Reshaping a nanobody against a DUF3168 protein

A tyrosine beside a proline on one helix marks the binding site on the target, a DUF3168 domain-containing protein from Methylovulum. Nearby strands offer nonpolar side chains and backbone for hydrogen bonding. All structures and outcomes here are computed predictions, plausible but never measured.

Target sequence: MAPDLMLETVAWSFKEPLPDSPAALIDAISVYYAEINAPEPFDKALLASTSPFKHLAVRYKCWLPQTNEQNQVLEWGMVEMTASIDGDGKWLTYADILWQLHKAVYPYLKNTDHHYFEGLELTGESPEGATEYTVWLGS

Starting nanobody: QVQLQESGGGLVQAGGSLRLSCAASGSIDSDYLFGWYRQAPGKQRELVAVIFDTQKAYADSVKGRFTISRDNAKNTVYLQMDSLRPEDTAVYYCNAFNLEDDSEDYWGQGTQVTVSS

The predicted pose of the binder on its target:
């Protein structure tokens, strides 16, 4: 059974530079926890543990410019992107999931108010049939 | 300095399929958000699908029927269009947009898709 919530206890910001790997992400989160004086300790063992997924989809909102034929921006439109997170045939660790999510959202979210990771909520199935989560983002 | 060339358009009966291709060439020195847009006569250009790395978005009107994909080795983006309807008739444009630098917004010349009933 897919859990209703994942990683909701992990503090992170997608505005942080993209770590080089899932292992580097665990180290970066440890540093981040110290920088924000987090009230609870970072659970590294959670991130290193194996999730119940070999692949999943994550939905997030971003804003893209809507342009006319003369490349003039008419408005900023909200778009719901779906990122595919894949273990390449292997079970994903939670670090793998969070790292691939960071990689996917980083270009869109690094310059926005809503870049704090607050967890993943089970919201259904993607058009391709993958279990789908929606990311919770805070400001 | 990025050139985009669409191909694969044509005339097809309703219920049929087409596959559009967008070959990107030139100085590709960033990772771009690639997209397909369409414009029917008398209407504004509208988003059909976008892809960046492995992440995708689709207009509601095409979800479940169209699939965007990318071949990084060939710098080519595809739009597989299935279960085509007459309302899909439009000129389809490929777009490459740099999320880091909004002055980099490249468009192809378009390819006509006509779906007959």
């Amino acid at each position: 059974m897919a859990p209703d919530l994942m990683l909701e206890t992990v503090a992170w910001s997608f505005k942080e530079p993209l770590p080089d790997s899932p292992a580097a992400l665990i180290d970066a989160i440890s540093v981040y926890y110290a920088e924000i004086n987090a009230p609870e300790p970072f659970d590294k063992a959670l991130l290193a543990s194996t999730s119940p997924f070999k692949h999943l989809a994550v939905r997030y909102k971003c804003w893209l410019p809507q342009t006319n034929e003369q490349n003039q921006v008419l408005e900023w439109g909200m778009v719901e992107m779906t990122a595919s997170i894949d273990g390449d045939g292997k079970w994903l660790t939670y670090a793998d999931i969070l790292w691939q999510l960071h990689k996917a959202v980083y270009p869109y979210l690094k310059n926005t108010d809503h870049h704090y990771f607050e967890g993943l909520e089970l919201t259904g199935e993607s058009p391709e049939g993958a279990t789908e989560y929606t990311v919770w983002l805070g400001s | 300095q990025v050139q985009l060339q669409e191909s694969g358009g044509g005339l097809v009966q309703a219920g049929g399929s087409l596959r559009l291709s967008c070959a990107a060439s030139g100085s590709i020195d960033s990772d771009y958000l690639f997209g397909w847009y369409r414009q029917a006569p008398g209407k504004q250009r509208e988003l059909v699908a976008v892809i960046f790395d492995t992440q995708k978005a689709y207009a509601d009107s095409v979800k479940g029927r169209f699939t965007i994909s990318r071949d990084n080795a060939k710098n080519t983006v595809y739009l597989q269009m299935d279960s085509l309807r007459p309302e899909d008739t439009a000129v389809y444009y490929c777009n490459a947009f740099n999320l880091e630098d909004d002055s980099e917004d490249y468009w192809g010349q378009g390819t006509q898709v006509t779906v007959s009933s």

Numbering is sequential along each chain, rather than by an antibody scheme. Every replacement is in the nanobody, and each mutant is built on the running best, initially the starting design.

The first mutant is K56->R + L99->I. K56 in CDR2 pairs its backbone with that of target T82, while L99 in CDR3 rests against target P107 and Y108. As modeled, the pair appears to impair binding and is dropped. No reliable pose emerges, so contacts cannot show which replacement is responsible.

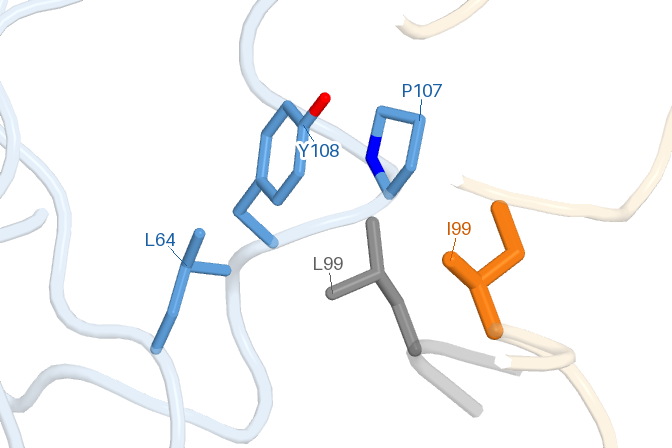
L99->I near target L64, P107 and Y108, with the old side chain gray, the new one orange and target residues blue. Throughout, dashed lines are the polar contacts of just the one model drawn; the description keeps to bonds found in a majority of the models.

D105->S changes a CDR3 aspartate that grazes target T67 and N71. With this replacement, binding is predicted to be better, and it is kept. S105 gains a backbone hydrogen bond with target N71, perhaps because a small, neutral residue approaches that loop more easily.

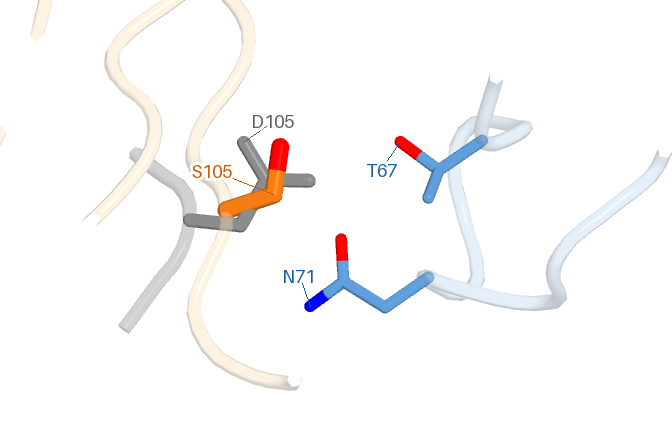
D105->S beside target T67 and N71.

L33->K alters the CDR1 leucine lying against target L64. Relative to the running best, it is expected to bind far worse, so leucine stays. The complex cannot be modeled confidently, but burying a charge against a nonpolar side chain is a likely cost.

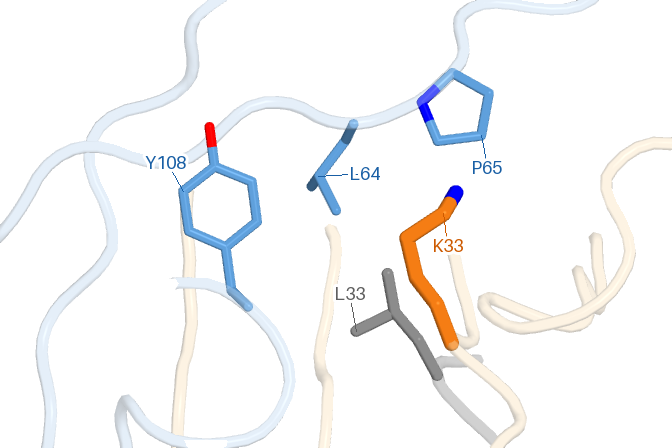
L33->K near target L64, P65 and Y108.

K56->R + A57->Y changes the backbone partner of target T82 and an alanine resting on target M81. The modeled mutant appears to impair binding severely and is discarded. It has no dependable pose. Tyrosine may be too bulky beside the strand, though arginine could also contribute.

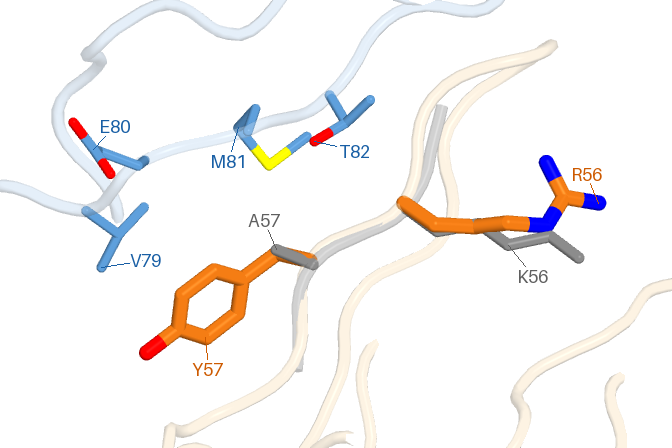
K56->R + A57->Y along target V79, E80, M81 and T82.

L99->Q replaces the leucine covering target P107 and Y108. If it is made, predicted binding is much poorer, so L99 remains. No convincing pose results; presumably a polar amide is a poor substitute for hydrocarbon against these two rings.

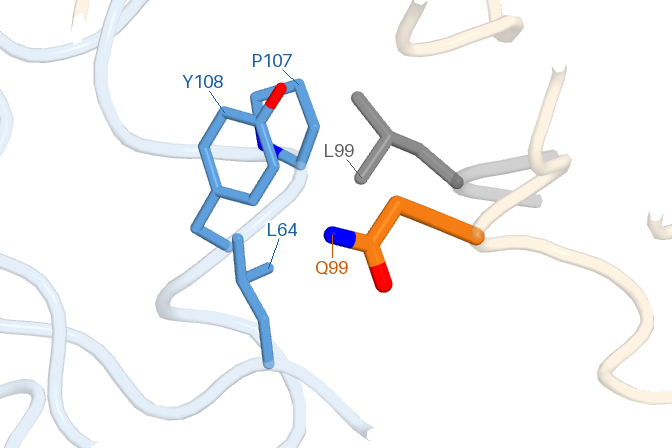
L99->Q near target L64, P107 and Y108.

In T54->N + A57->G, the CDR2 threonine only brushes target T82, and the alanine contacts target M81. This mutant is predicted to bind better than the running best and succeeds it. N54 hydrogen-bonds to the backbone of target S84, while G57 skims target V79, E80 and M81. Nanobody L47 and Q55 gain packing against target V79 and Y60 respectively, and nanobody K63 forms a salt bridge with target E80. Losing the methyl group may let the surfaces settle closer, but neither replacement is tested alone.

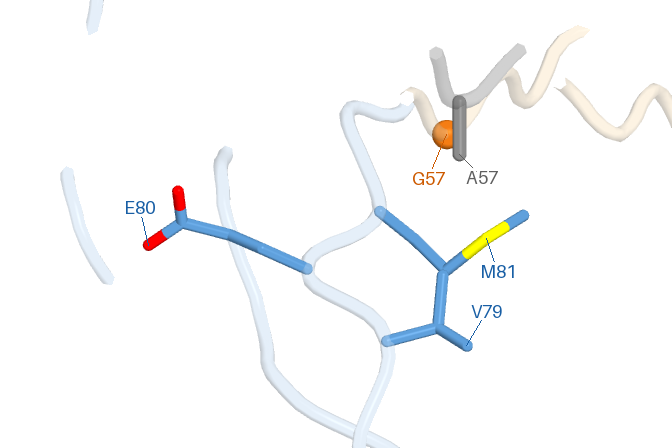
A57->G beside target V79, E80 and M81.

S103->N changes a CDR3 serine in faint contact with target N71. In the model it appears to leave binding unaffected, and it is not kept. N103 makes a backbone hydrogen bond with that residue, which may merely replace a bond to water.

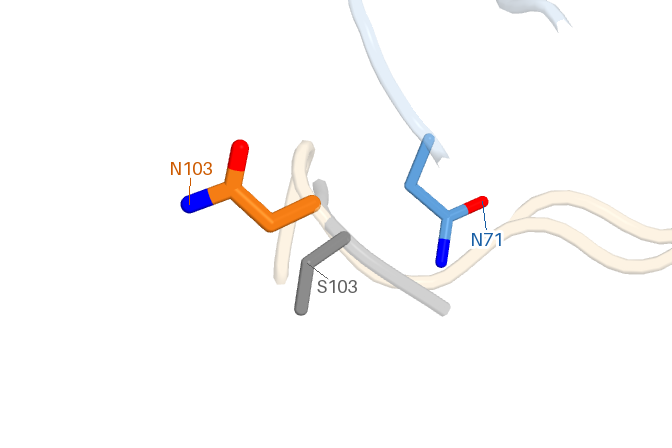
S103->N beside target N71.

Next is Q55->N + F97->L. Q55 lies against target Y60, A83 and A104, hydrogen-bonding to Y60 and the A104 backbone; F97 in CDR3 contacts target P65. With both made, binding is expected to be better, and both carry forward. N55 retains those contacts except the backbone bond, and L97 still meets P65. Nanobody R45 and S105 gain hydrogen bonds with target Q66 and N71 respectively, while N54 loses its bond to target S84. The smaller side chains may ease the overall fit, though their shares are unknown.

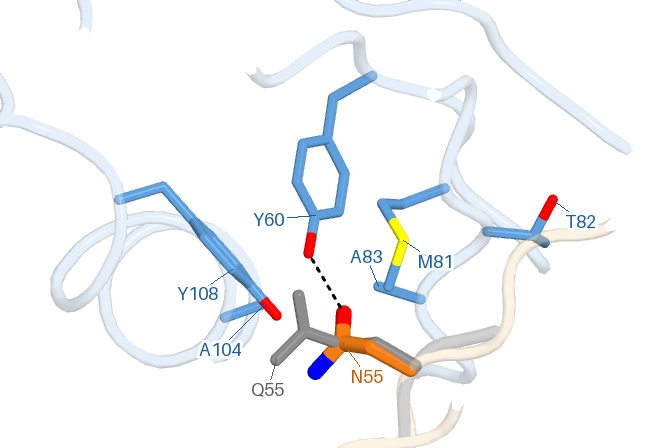
Q55->N among target Y60, M81, T82, A83, A104 and Y108.

F52->Y + L99->I changes two residues touching target P107, from CDR2 and CDR3. L99 also contacts target Y108 and has a backbone hydrogen bond with target K110. Predicted binding is about that of the running best, which stands. Both new residues meet P107, and I99 keeps the bond but loses Y108. Gains by nanobody S103 at target N71 and nanobody W107 at target E69 may compensate. Isoleucine thus seems tolerable, at least in this setting.

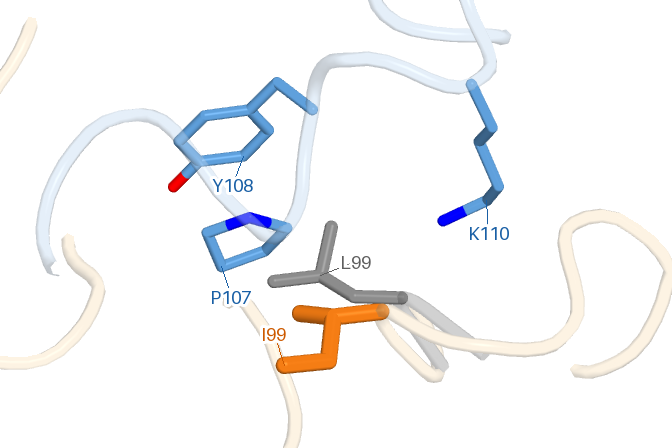
L99->I near target P107, Y108 and K110.

In K56->L + D102->I, the lysine pairs with target T82, and the CDR3 aspartate touches target W76 and forms a salt bridge with target K110. Modeled binding appears unchanged, so neither is adopted. L56 preserves the backbone pairing, and I102 lies against target P65 and W76. Nanobody E100 takes over the salt bridge as L99 loses its bond to K110, suggesting an even trade.

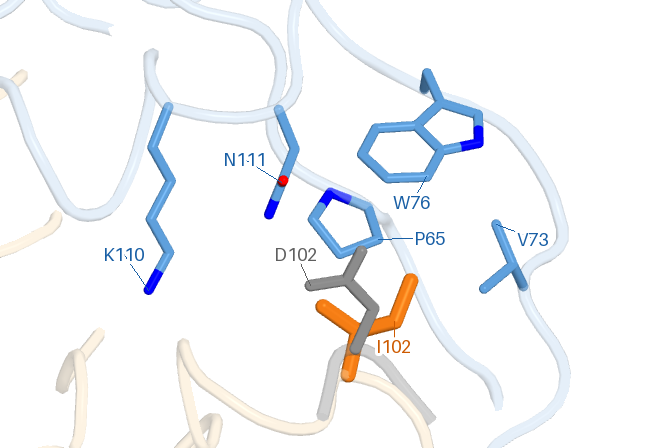
D102->I among target P65, V73, W76, K110 and N111.

F52->Q + S103->T replaces the ring resting on target P107 and the serine grazing target N71. If both are made, predicted binding improves, giving a new running best. Q52 hydrogen-bonds to target Y108, while T103 remains peripheral. Nanobody N55 trades target A83 for M81 and bonds to the A104 backbone; nanobody W107 gains target E69, and L47 loses target V79. The glutamine's bond is a plausible cause, although its effect is not isolated.

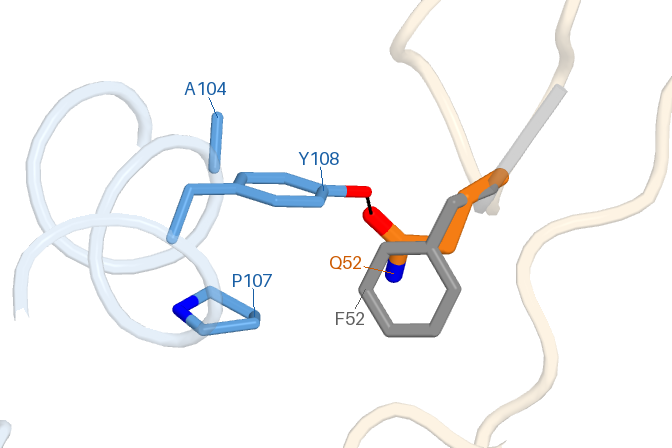
F52->Q near target A104, P107 and Y108.

Q52->W + S105->D changes that glutamine, bonded to target Y108, and the serine now bonded to target T67 and N71. Against the running best, it is expected to bind far worse and is rejected. W52 lies on target A104 and P107 without the Y108 bond, and D105 holds only T67. Nanobody R45 and N55 also lose backbone bonds. These losses seem to outweigh new packing and a salt bridge from nanobody D53 to target K103.

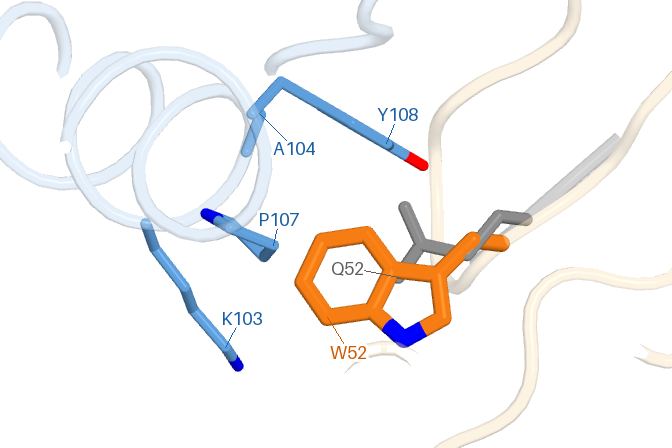
Q52->W near target K103, A104, P107 and Y108.

L33->K + G57->E alters the leucine on target L64 and the glycine skimming target V79, E80 and M81. Modeled together, they appear to weaken binding greatly and are dropped. No trustworthy pose is found. Lysine alone is already very damaging in the earlier prediction, so the glutamate's part is unclear.

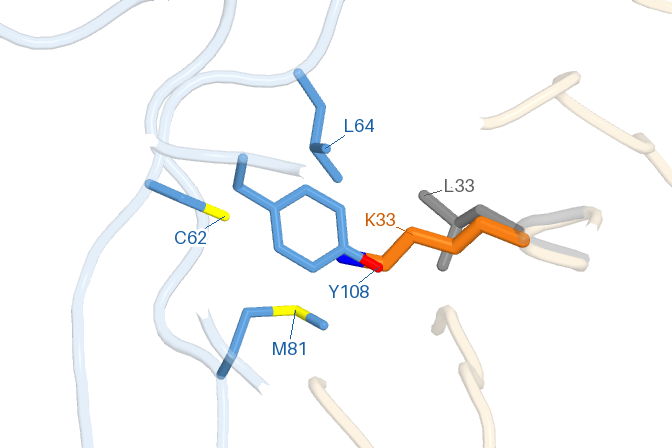
L33->K, laid onto the earlier design's pose, near target C62, L64, M81 and Y108.

Y58->G + T103->V changes residues that scarcely reach target E80 and N71 respectively. Binding is predicted to be comparable, and the running best stays. G58 remains marginal, while V103 nestles against target P65, V73 and W76 and makes a backbone bond with N71. The added packing may be offset as nanobody K63 loses its salt bridge and S105 a hydrogen bond to N71.

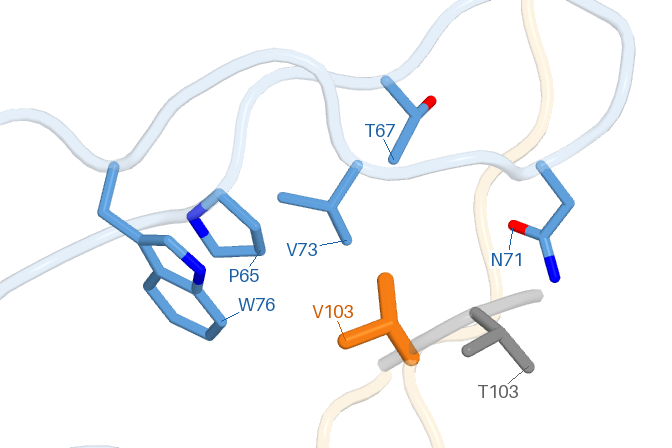
T103->V among target P65, T67, N71, V73 and W76.

T103->P replaces the same threonine at the edge of target N71. It is expected to bind about as well as the running best and is not retained. A backbone bond with N71 appears and nanobody L99 reaches target P65, yet position 103 seems fairly indifferent to its side chain.

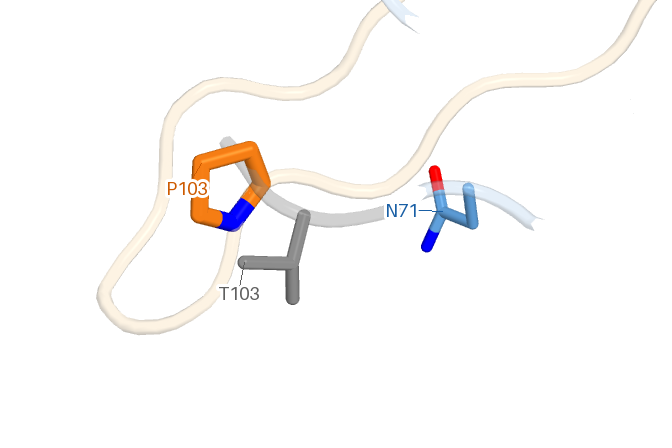
T103->P beside target N71.

N55->Q lengthens the asparagine that contacts target Y60, M81 and A104 and bonds to Y60 and the A104 backbone. Modeled binding appears unaffected, so N55 stays. Q55 keeps these contacts and adds target A83, while nanobody N54 bonds to the target S84 backbone. Either amide seems to fit, hinting that F97->L mattered in the earlier pair.

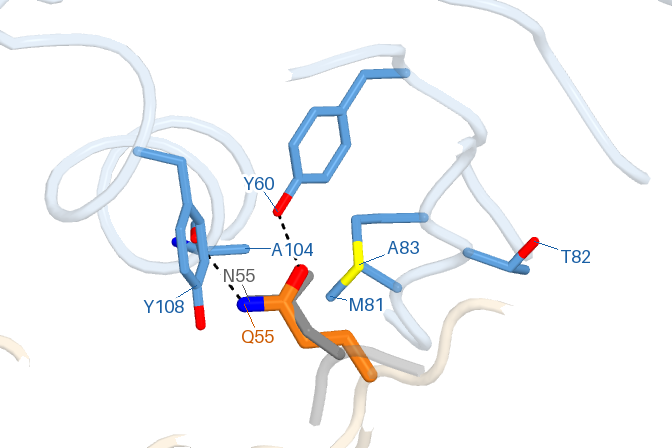
N55->Q among target Y60, M81, T82, A83, A104 and Y108.

The best design overall carries F52->Q + T54->N + Q55->N + A57->G + F97->L + S103->T + D105->S and is predicted to bind far better than the start, with a confidently modeled interface.

Final nanobody: QVQLQESGGGLVQAGGSLRLSCAASGSIDSDYLFGWYRQAPGKQRELVAVIQDNNKGYADSVKGRFTISRDNAKNTVYLQMDSLRPEDTAVYYCNALNLEDDTESYWGQGTQVTVSS

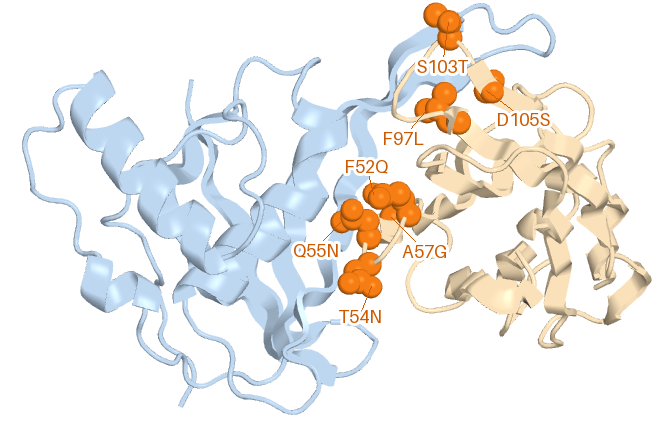
The final complex, with the target pale blue, the nanobody pale orange and side chains that differ from the start as orange spheres.

The predictions favor a nonpolar center, with nanobody L33 and V50 on target L64, L97 on target P65, and L99 on target P107 and Y108. Around it they favor neutral hydrogen bonders: glutamine at nanobody 52 for target Y108, either amide at 55 for target Y60, and serine at 105 for target T67 and N71. Nanobody 54 and 56 pair through backbone with target S84 and T82, beside a tiny residue at 57, and framework K63 meets target E80. Nanobody position 103 is permissive.

The clearest things to avoid in the nanobody are lysine at 33 and glutamine at 99. On the weaker evidence of paired replacements, the predictions also disfavor arginine at 56, bulk or charge at 57, and tryptophan at 52 combined with aspartate at 105.